# Reshaping a nanobody interface against a DUF6572 protein

The target was a bacterial DUF6572 domain-containing protein. The site lay mainly on helices, together with nearby loops and a strand residue, and presented a mixture of hydrophobic and polar groups.

Target sequence: MSIDQSETVDIISQAPDGTVVLTISDHLEWDAENEHLLLLQEKLNSYFRFLESGEIYESYPCAKGANFLLSLVCQFRPTEVALGFLERVRSIAESAGCGFSWGPLNGAYIDDHN

Starting nanobody (VHH) sequence: EVQLVESGGGLVQAGESLRLSCAASGSIASTLAVGWYRQPPGKQREGVAAIELGNKLKYAESVKGRFAISKANAKNTVYLQMNSLRPEDTAVYYCKVLTRLDEYWGQGTQVTVSS

Structure prediction before any mutation:
Amino acid sequence: MSIDQSETVDIISQAPDGTVVLTISDHLEWDAENEHLLLLQEKLNSYFRFLESGEIYESYPCAKGANFLLSLVCQFRPTEVALGFLERVRSIAESAGCGFSWGPLNGAYIDDHN
Amino acid sequence: EVQLVESGGGLVQAGESLRLSCAASGSIASTLAVGWYRQPPGKQREGVAAIELGNKLKYAESVKGRFAISKANAKNTVYLQMNSLRPEDTAVYYCKVLTRLDEYWGQGTQVTVSS
Repeated sequence: MSIDQSETVDIISQAPDGTVVLTISDHLEWDAENEHLLLLQEKLNSYFRFLESGEIYESYPCAKGANFLLSLVCQFRPTEVALGFLERVRSIAESAGCGFSWGPLNGAYIDDHN
Repeated sequence: EVQLVESGGGLVQAGESLRLSCAASGSIASTLAVGWYRQPPGKQREGVAAIELGNKLKYAESVKGRFAISKANAKNTVYLQMNSLRPEDTAVYYCKVLTRLDEYWGQGTQVTVSS
């Protein structure tokens, strides 16, 4: 994993029930030194700053009055350590009224076929 | 770091009102959420009221219609107006401010409601 592979295409969409979904694409392997977790934490902080500042309403006016979901789409299956971090993030996000979920794009992680 | 100090607790009789205040050492205008929690004697801490993303108000079912959360951004203060207090509202009340992935908690203020 290279630390300078930080460019992830951010997608803002709206579900049929009106929920605004912010999708985070994550192509990185989960490394033993937890460098991936540190990068992910900084990325999540950026998304939360975007929400708290109200910038989302300038970029996506339909978000006014909506519920929010952050959806992390991972290529590689999270390790046990990573799952602990993700569960903590979900707990924090939910206390602010924002959902948080994670999973593979098409039902399977790339490393499940080993 | 944000520091939070609660005030306004005390001993009151059932049916009376109290207003709790939570003074923050930093701006609360741009936060993910602000809220009030309480820990009744011998029980786990529970959510009471919150101002969430998009300024959405959330209340525990047991306090709807009796409690009102508000904030004054110019004073960096969060309030909880507690009306029609009941003995079961007795608890230590805590203020929480959430900014990004950082949670900040006050020290708590005791509210005791006698019958």

Numbering runs sequentially along each chain and follows no antibody scheme. A script chose the substitutions, and each step was compared with the best design up to that point, called the parent sequence. All structures and outcomes were computed, so statements about binding describe predicted interface quality that no experiment has checked.

## 1. E52Q

The CDR2 substitution E52Q greatly improved predicted binding. The binder's glutamate had rested against target A96. Glutamine kept that contact, reached target G97 and formed a hydrogen bond to the backbone of target S95.

The two side chains are almost the same size, but an amide can donate a hydrogen bond to a backbone carbonyl, which a carboxylate cannot. That ability, along with the removal of a charge beside uncharged residues, probably explained the gain. E52Q was carried forward.

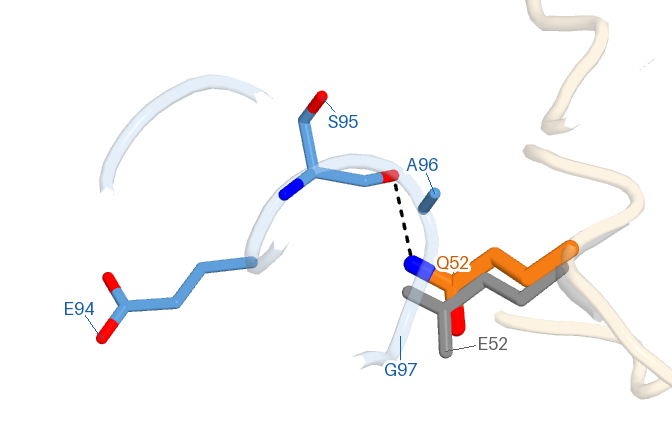
E52Q beside target S95, A96 and G97, with the old side chain in gray, the new one in orange and target residues in blue. Only one of the repeated predictions is pictured each time, with dashes for its possible hydrogen bonds; the text goes by what most predictions agree on, which may be fewer bonds.

## 2. L53G

With L53G, also in CDR2, the design ranked far lower. The leucine had nestled against target L51, F68 and A96 while its main chain hydrogen-bonded to that of A96. The glycine variant could not be placed reliably on the target. Glycine removes the hydrophobic side chain and loosens the backbone, either of which could have undermined this anchor. The parent sequence was kept.

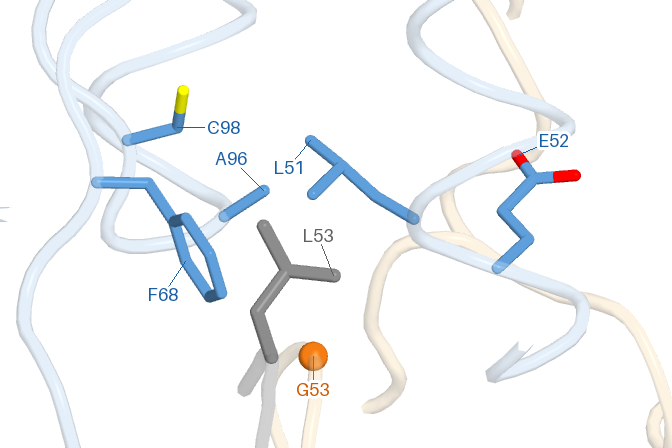
L53G with target L51, F68 and A96.

## 3. L53F/L101V

Predicted binding was sharply reduced by L53F/L101V, and the pair was dropped. In the parent sequence, binder L53 met target L51, F68 and A96, while L101 in CDR3 lay against target F48, V89 and I92. The variant had no dependable binding geometry. Phenylalanine may have been too bulky for one patch, or valine too short for the other, but this step could not separate them.

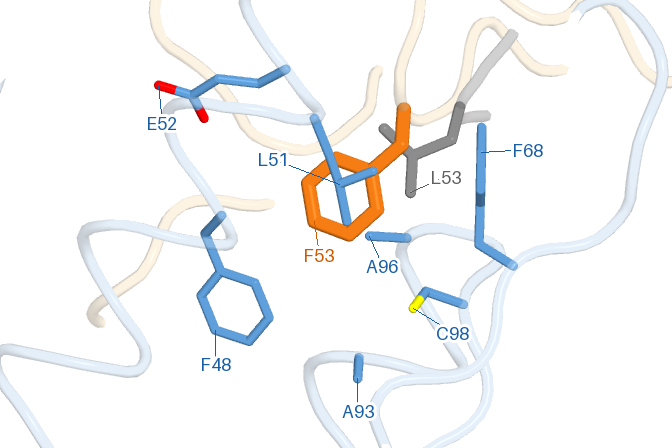
L53F among target F48, L51, F68 and A96.

## 4. A29L/L53F

The combination A29L/L53F ranked far below the parent sequence and was discarded. Binder A29, in CDR1, had made no lasting contact, whereas L53 had occupied the patch around target L51 and F68. The modelled complex was too uncertain to read new contacts from. Sharing L53F with the previous step made the aromatic ring the likelier cause, although it was never tested alone.

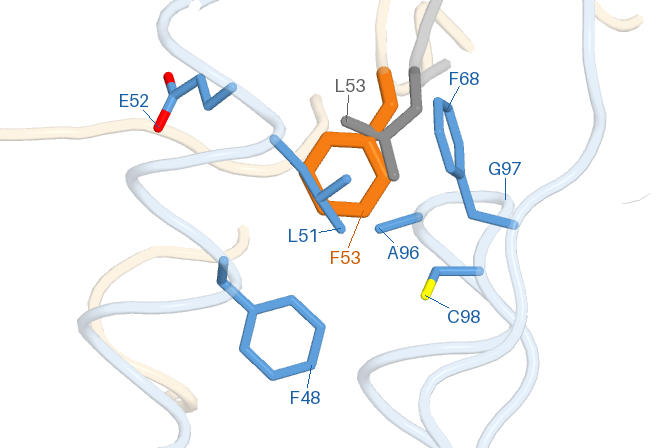
L53F near target L51, F68, A96 and G97.

## 5. A29K

A29K left predicted binding essentially unchanged. Neither alanine nor lysine at this CDR1 position touched the target consistently, so the added length and positive charge apparently had nothing to act on. The parent sequence retained alanine.

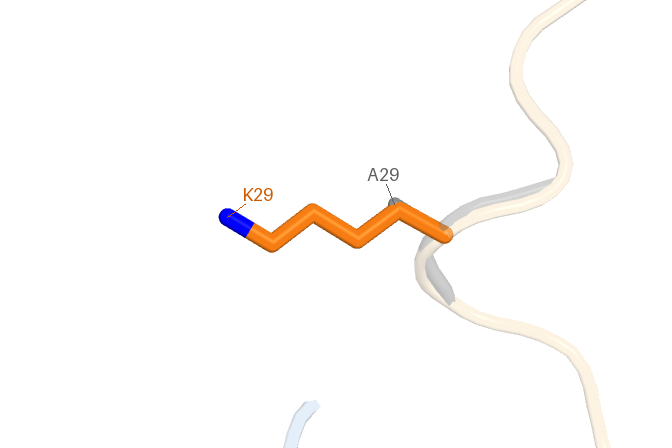
A29K, with no target residue close enough to be drawn.

## 6. L98F/T99A

A large reduction in predicted binding followed the CDR3 substitutions L98F/T99A. Binder L98 had leaned on target I92 and A96, and T99 had hydrogen-bonded to target E52. No trustworthy arrangement emerged for the variant. Alanine lacks the threonine hydroxyl, and phenylalanine could have crowded the target helix, but the share of each remained unknown. Neither was kept.

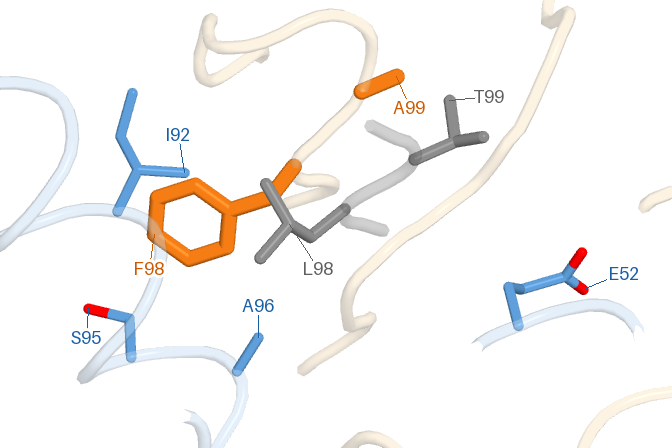
L98F/T99A with target E52, I92, S95 and A96.

## 7. S30L

The design carrying S30L in CDR1 ranked far lower. Serine had only grazed target E52 and S53. Leucine made fuller contact with both, and binder L98 picked up a contact with target S95.

These gains did not account for the drop. One possibility is that leucine screened polar groups from water without offering them hydrogen bonds. Serine stayed.

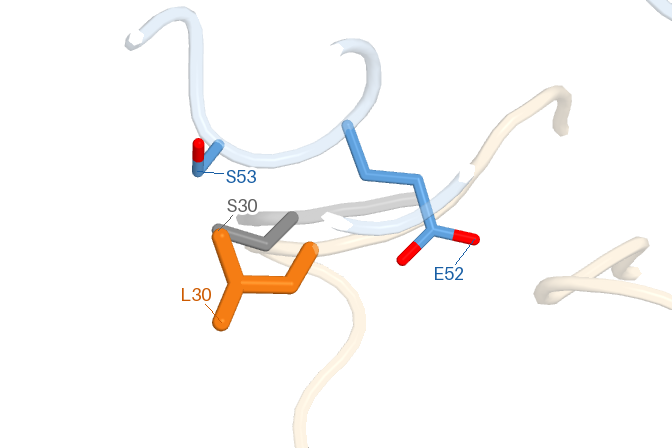
S30L next to target E52 and S53.

## 8. G54Q

G54Q in CDR2 improved predicted binding. Glycine had offered a backbone hydrogen bond to target Y57. Glutamine instead lay along target Y57, G65 and F68 and hydrogen-bonded to the backbones of G65 and A66.

In exchange, binder K56 lost its hydrogen bonds to target A66 and N67, and binder L98 lost contact with target A96. A side chain that both filled space and bonded to the loop seems to have outweighed those losses. G54Q joined E52Q in the parent sequence.

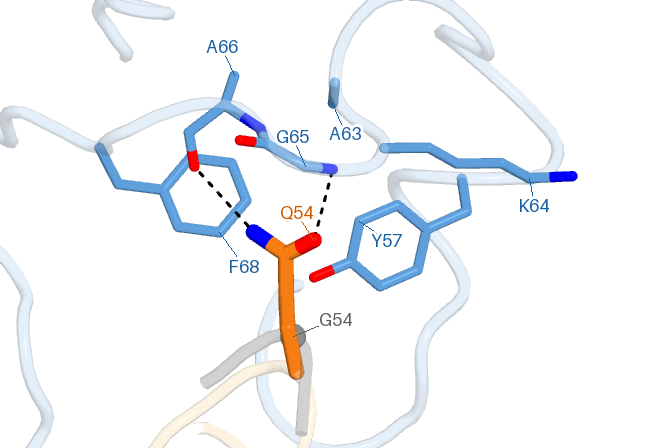
G54Q with target Y57, G65, A66 and F68.

## 9. L53S/T99A

Predicted binding fell steeply with L53S/T99A. Binder L53 had covered target L51, F68 and A96, and T99 had bonded to target E52, but the variant found no convincing placement. Serine is small and polar, so it was plausibly a poor match for the hydrophobic patch, although T99A may also have contributed. The parent sequence stood.

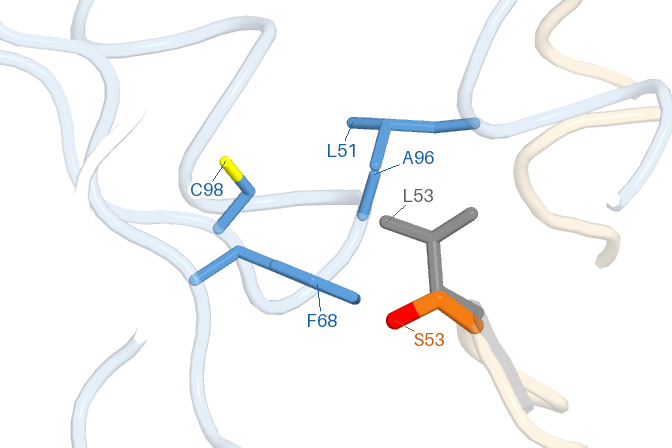
L53S facing target L51, F68 and A96.

## 10. Q54D

Q54D ranked lower than the parent sequence. Aspartate at this CDR2 position still touched target Y57 and bonded to the G65 backbone, and it added a salt bridge to target K64. However, it gave up the contact with target F68 and the bond to A66. Elsewhere, binder S30 bonded to the backbone of target E52 and binder K56 engaged target G65, while L101 lost target Q41.

The new charge pair apparently could not replace the reach and hydrogen-bond donor of glutamine, which was retained.

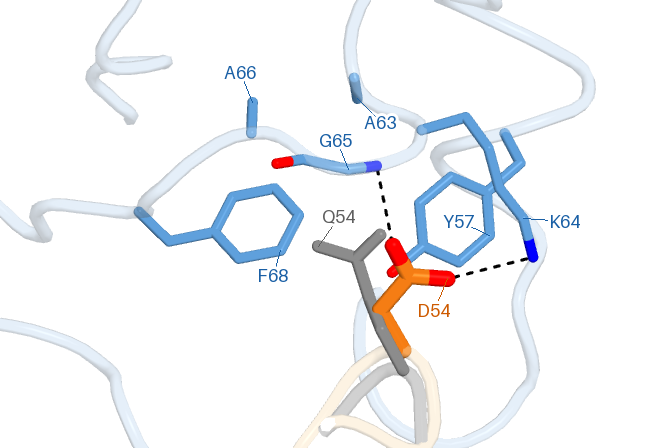
Q54D near target Y57, K64, G65, A66 and F68.

## 11. L53Y/K96Y

The pair L53Y/K96Y strongly reduced predicted binding and was not adopted. In CDR2, Y53 touched target F68, A96 and G97 and bonded to the G97 backbone, but lost target L51 and the main-chain bond to A96. Binder position 96, in CDR3, only brushed target S95 as either residue.

Binder Q54 also lost target F68 and L101 lost target Q41, although S30 gained a bond to the backbone of target E52. The pattern suggested that the larger ring had displaced CDR2, without excluding an effect of K96Y.

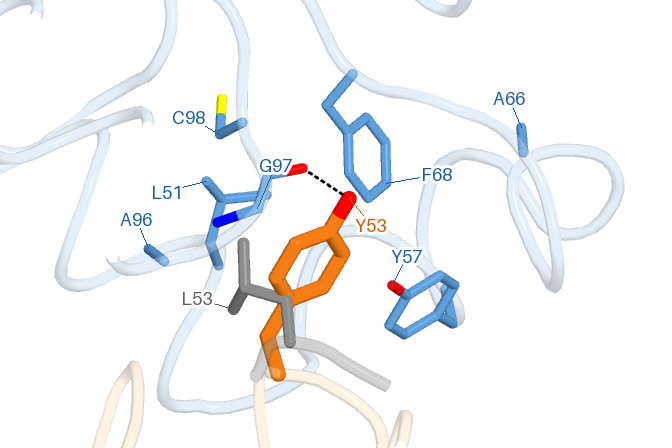
L53Y with target L51, F68, A96 and G97.

## 12. L101R

With L101R in CDR3, the design ranked far lower. Leucine had sat against target Q41, F48, V89 and I92, whereas arginine merely skimmed Q41 and N45. Hydrogen bonds to target E52 from binder T99 and the R100 backbone disappeared, as did the bond from binder Q54 to target G65.

New contacts from binder L53, Q54 and L98 did not compensate. A charged side chain was probably unable to settle into this hydrophobic patch, and leucine was kept.

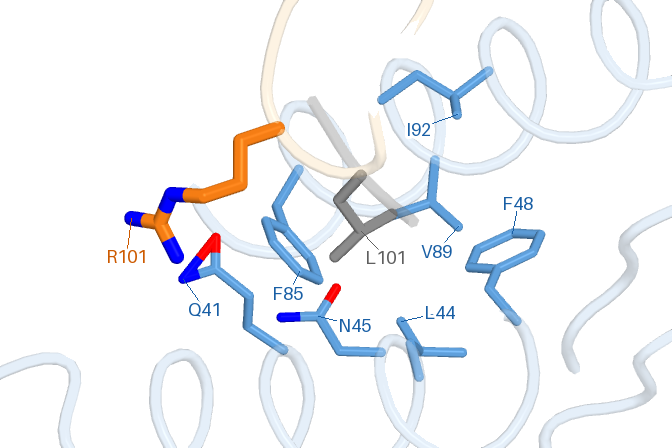
L101R among target Q41, N45, F48, V89 and I92.

## 13. T99K/R100Q

Predicted binding was improved by the CDR3 pair T99K/R100Q. Binder R100 had formed a salt bridge with target E52 but also sat close to the positively charged target R49. Q100 kept the contacts with target N45 and F48, settled against R49 and E52, and hydrogen-bonded to E52 through both backbone and side chain. The backbone of binder L101 gained a bond to target N45.

K99 made only glancing contact with target E52, losing the bond that threonine had made. Relief of charge repulsion was a plausible explanation for the gain, but neither substitution was isolated. Both were carried forward.

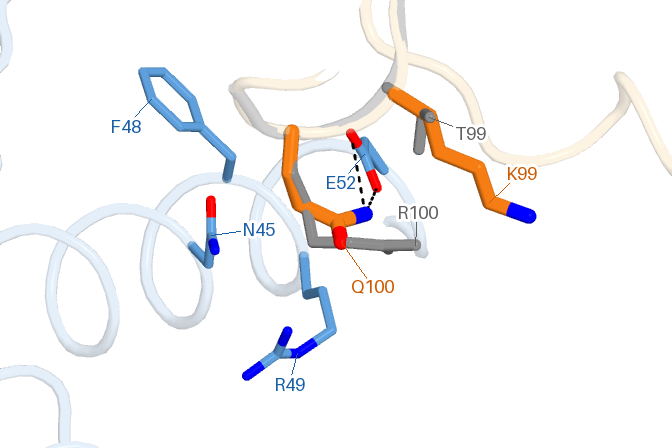
T99K/R100Q with target N45, F48, R49 and E52.

## 14. S30N

S30N ranked about level with the parent sequence and was not retained. Serine and asparagine both touched target E52 from CDR1. Set beside the leucine result, this suggested that the position tolerated some extra bulk provided the side chain stayed polar.

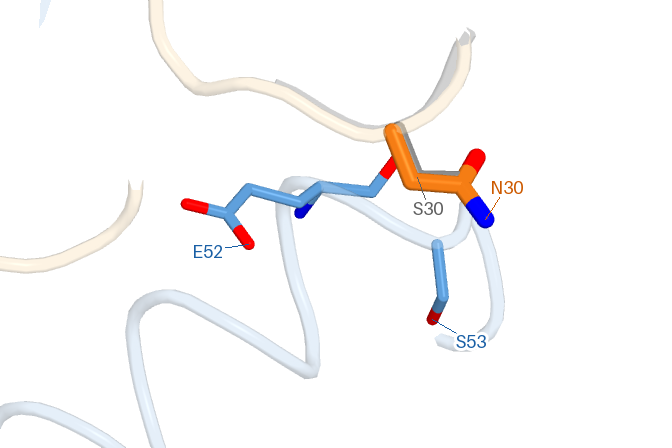
S30N beside target E52 and S53.

## 15. L98I

Predicted binding was effectively unchanged by L98I in CDR3. Leucine had rested on target I92, while isoleucine made only light contact with I92 and S95, and binder L53 gained a contact with target A96. These small shifts may have offset each other. The parent sequence kept leucine.

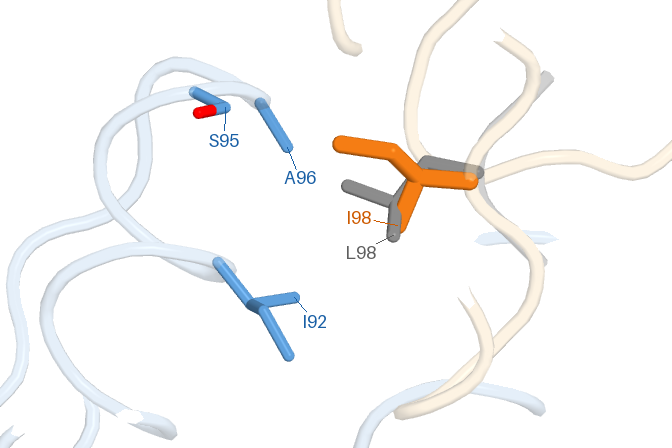
L98I near target I92, S95 and A96.

## 16. L32M

The CDR1 substitution L32M made no appreciable difference to the ranking. Methionine preserved the contacts with target F48, E52 and A96 and added target L51, while binder L101 lost target Q41. The two hydrophobic side chains seemed to serve about equally well, and leucine remained.

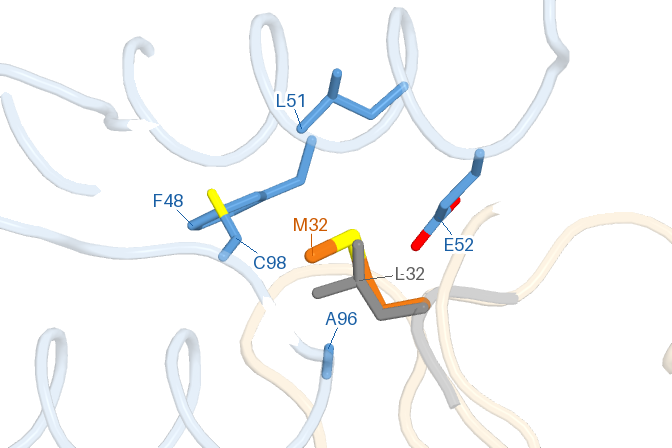
L32M with target F48, L51, E52 and A96.

## The resulting design

The best design was the one from step 13, carrying E52Q/G54Q/T99K/R100Q. It ranked far higher than the starting nanobody, and its interface was predicted with confidence.

Final sequence: EVQLVESGGGLVQAGESLRLSCAASGSIASTLAVGWYRQPPGKQREGVAAIQLQNKLKYAESVKGRFAISKANAKNTVYLQMNSLRPEDTAVYYCKVLKQLDEYWGQGTQVTVSS

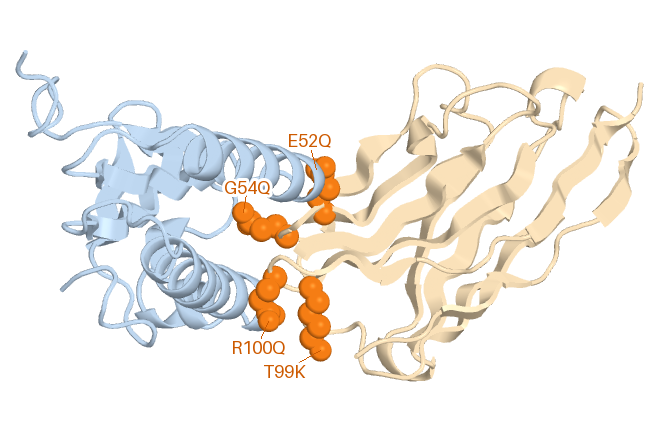
The whole final complex, with the target in pale blue, the binder in pale orange and side chains that differ from the start as orange spheres.

## What this target wants from a binder

The predictions favored leucine at binder position 53, against target L51 and F68, and at 101, against target F48, V89 and I92. Binder L32 and L98 added hydrophobic support and tolerated methionine and isoleucine, respectively.

Around that core, the preferred side chains were neutral amides. Binder Q52 bonded to the backbone of target S95, and Q54 to the target loop at G65 and A66. Binder Q100, tested only together with K99, engaged target E52 without placing a positive charge beside R49. Binder position 30 suited serine or asparagine.

The predictions argued against acidic residues at binder positions 52 and 54, leucine at 30 and arginine at 101. Every design with a tiny or aromatic residue at 53 also ranked far lower, although only glycine was tested alone. Overall, they favored well-fitted aliphatic anchors bordered by uncharged hydrogen-bonding groups over added bulk or an extra salt bridge.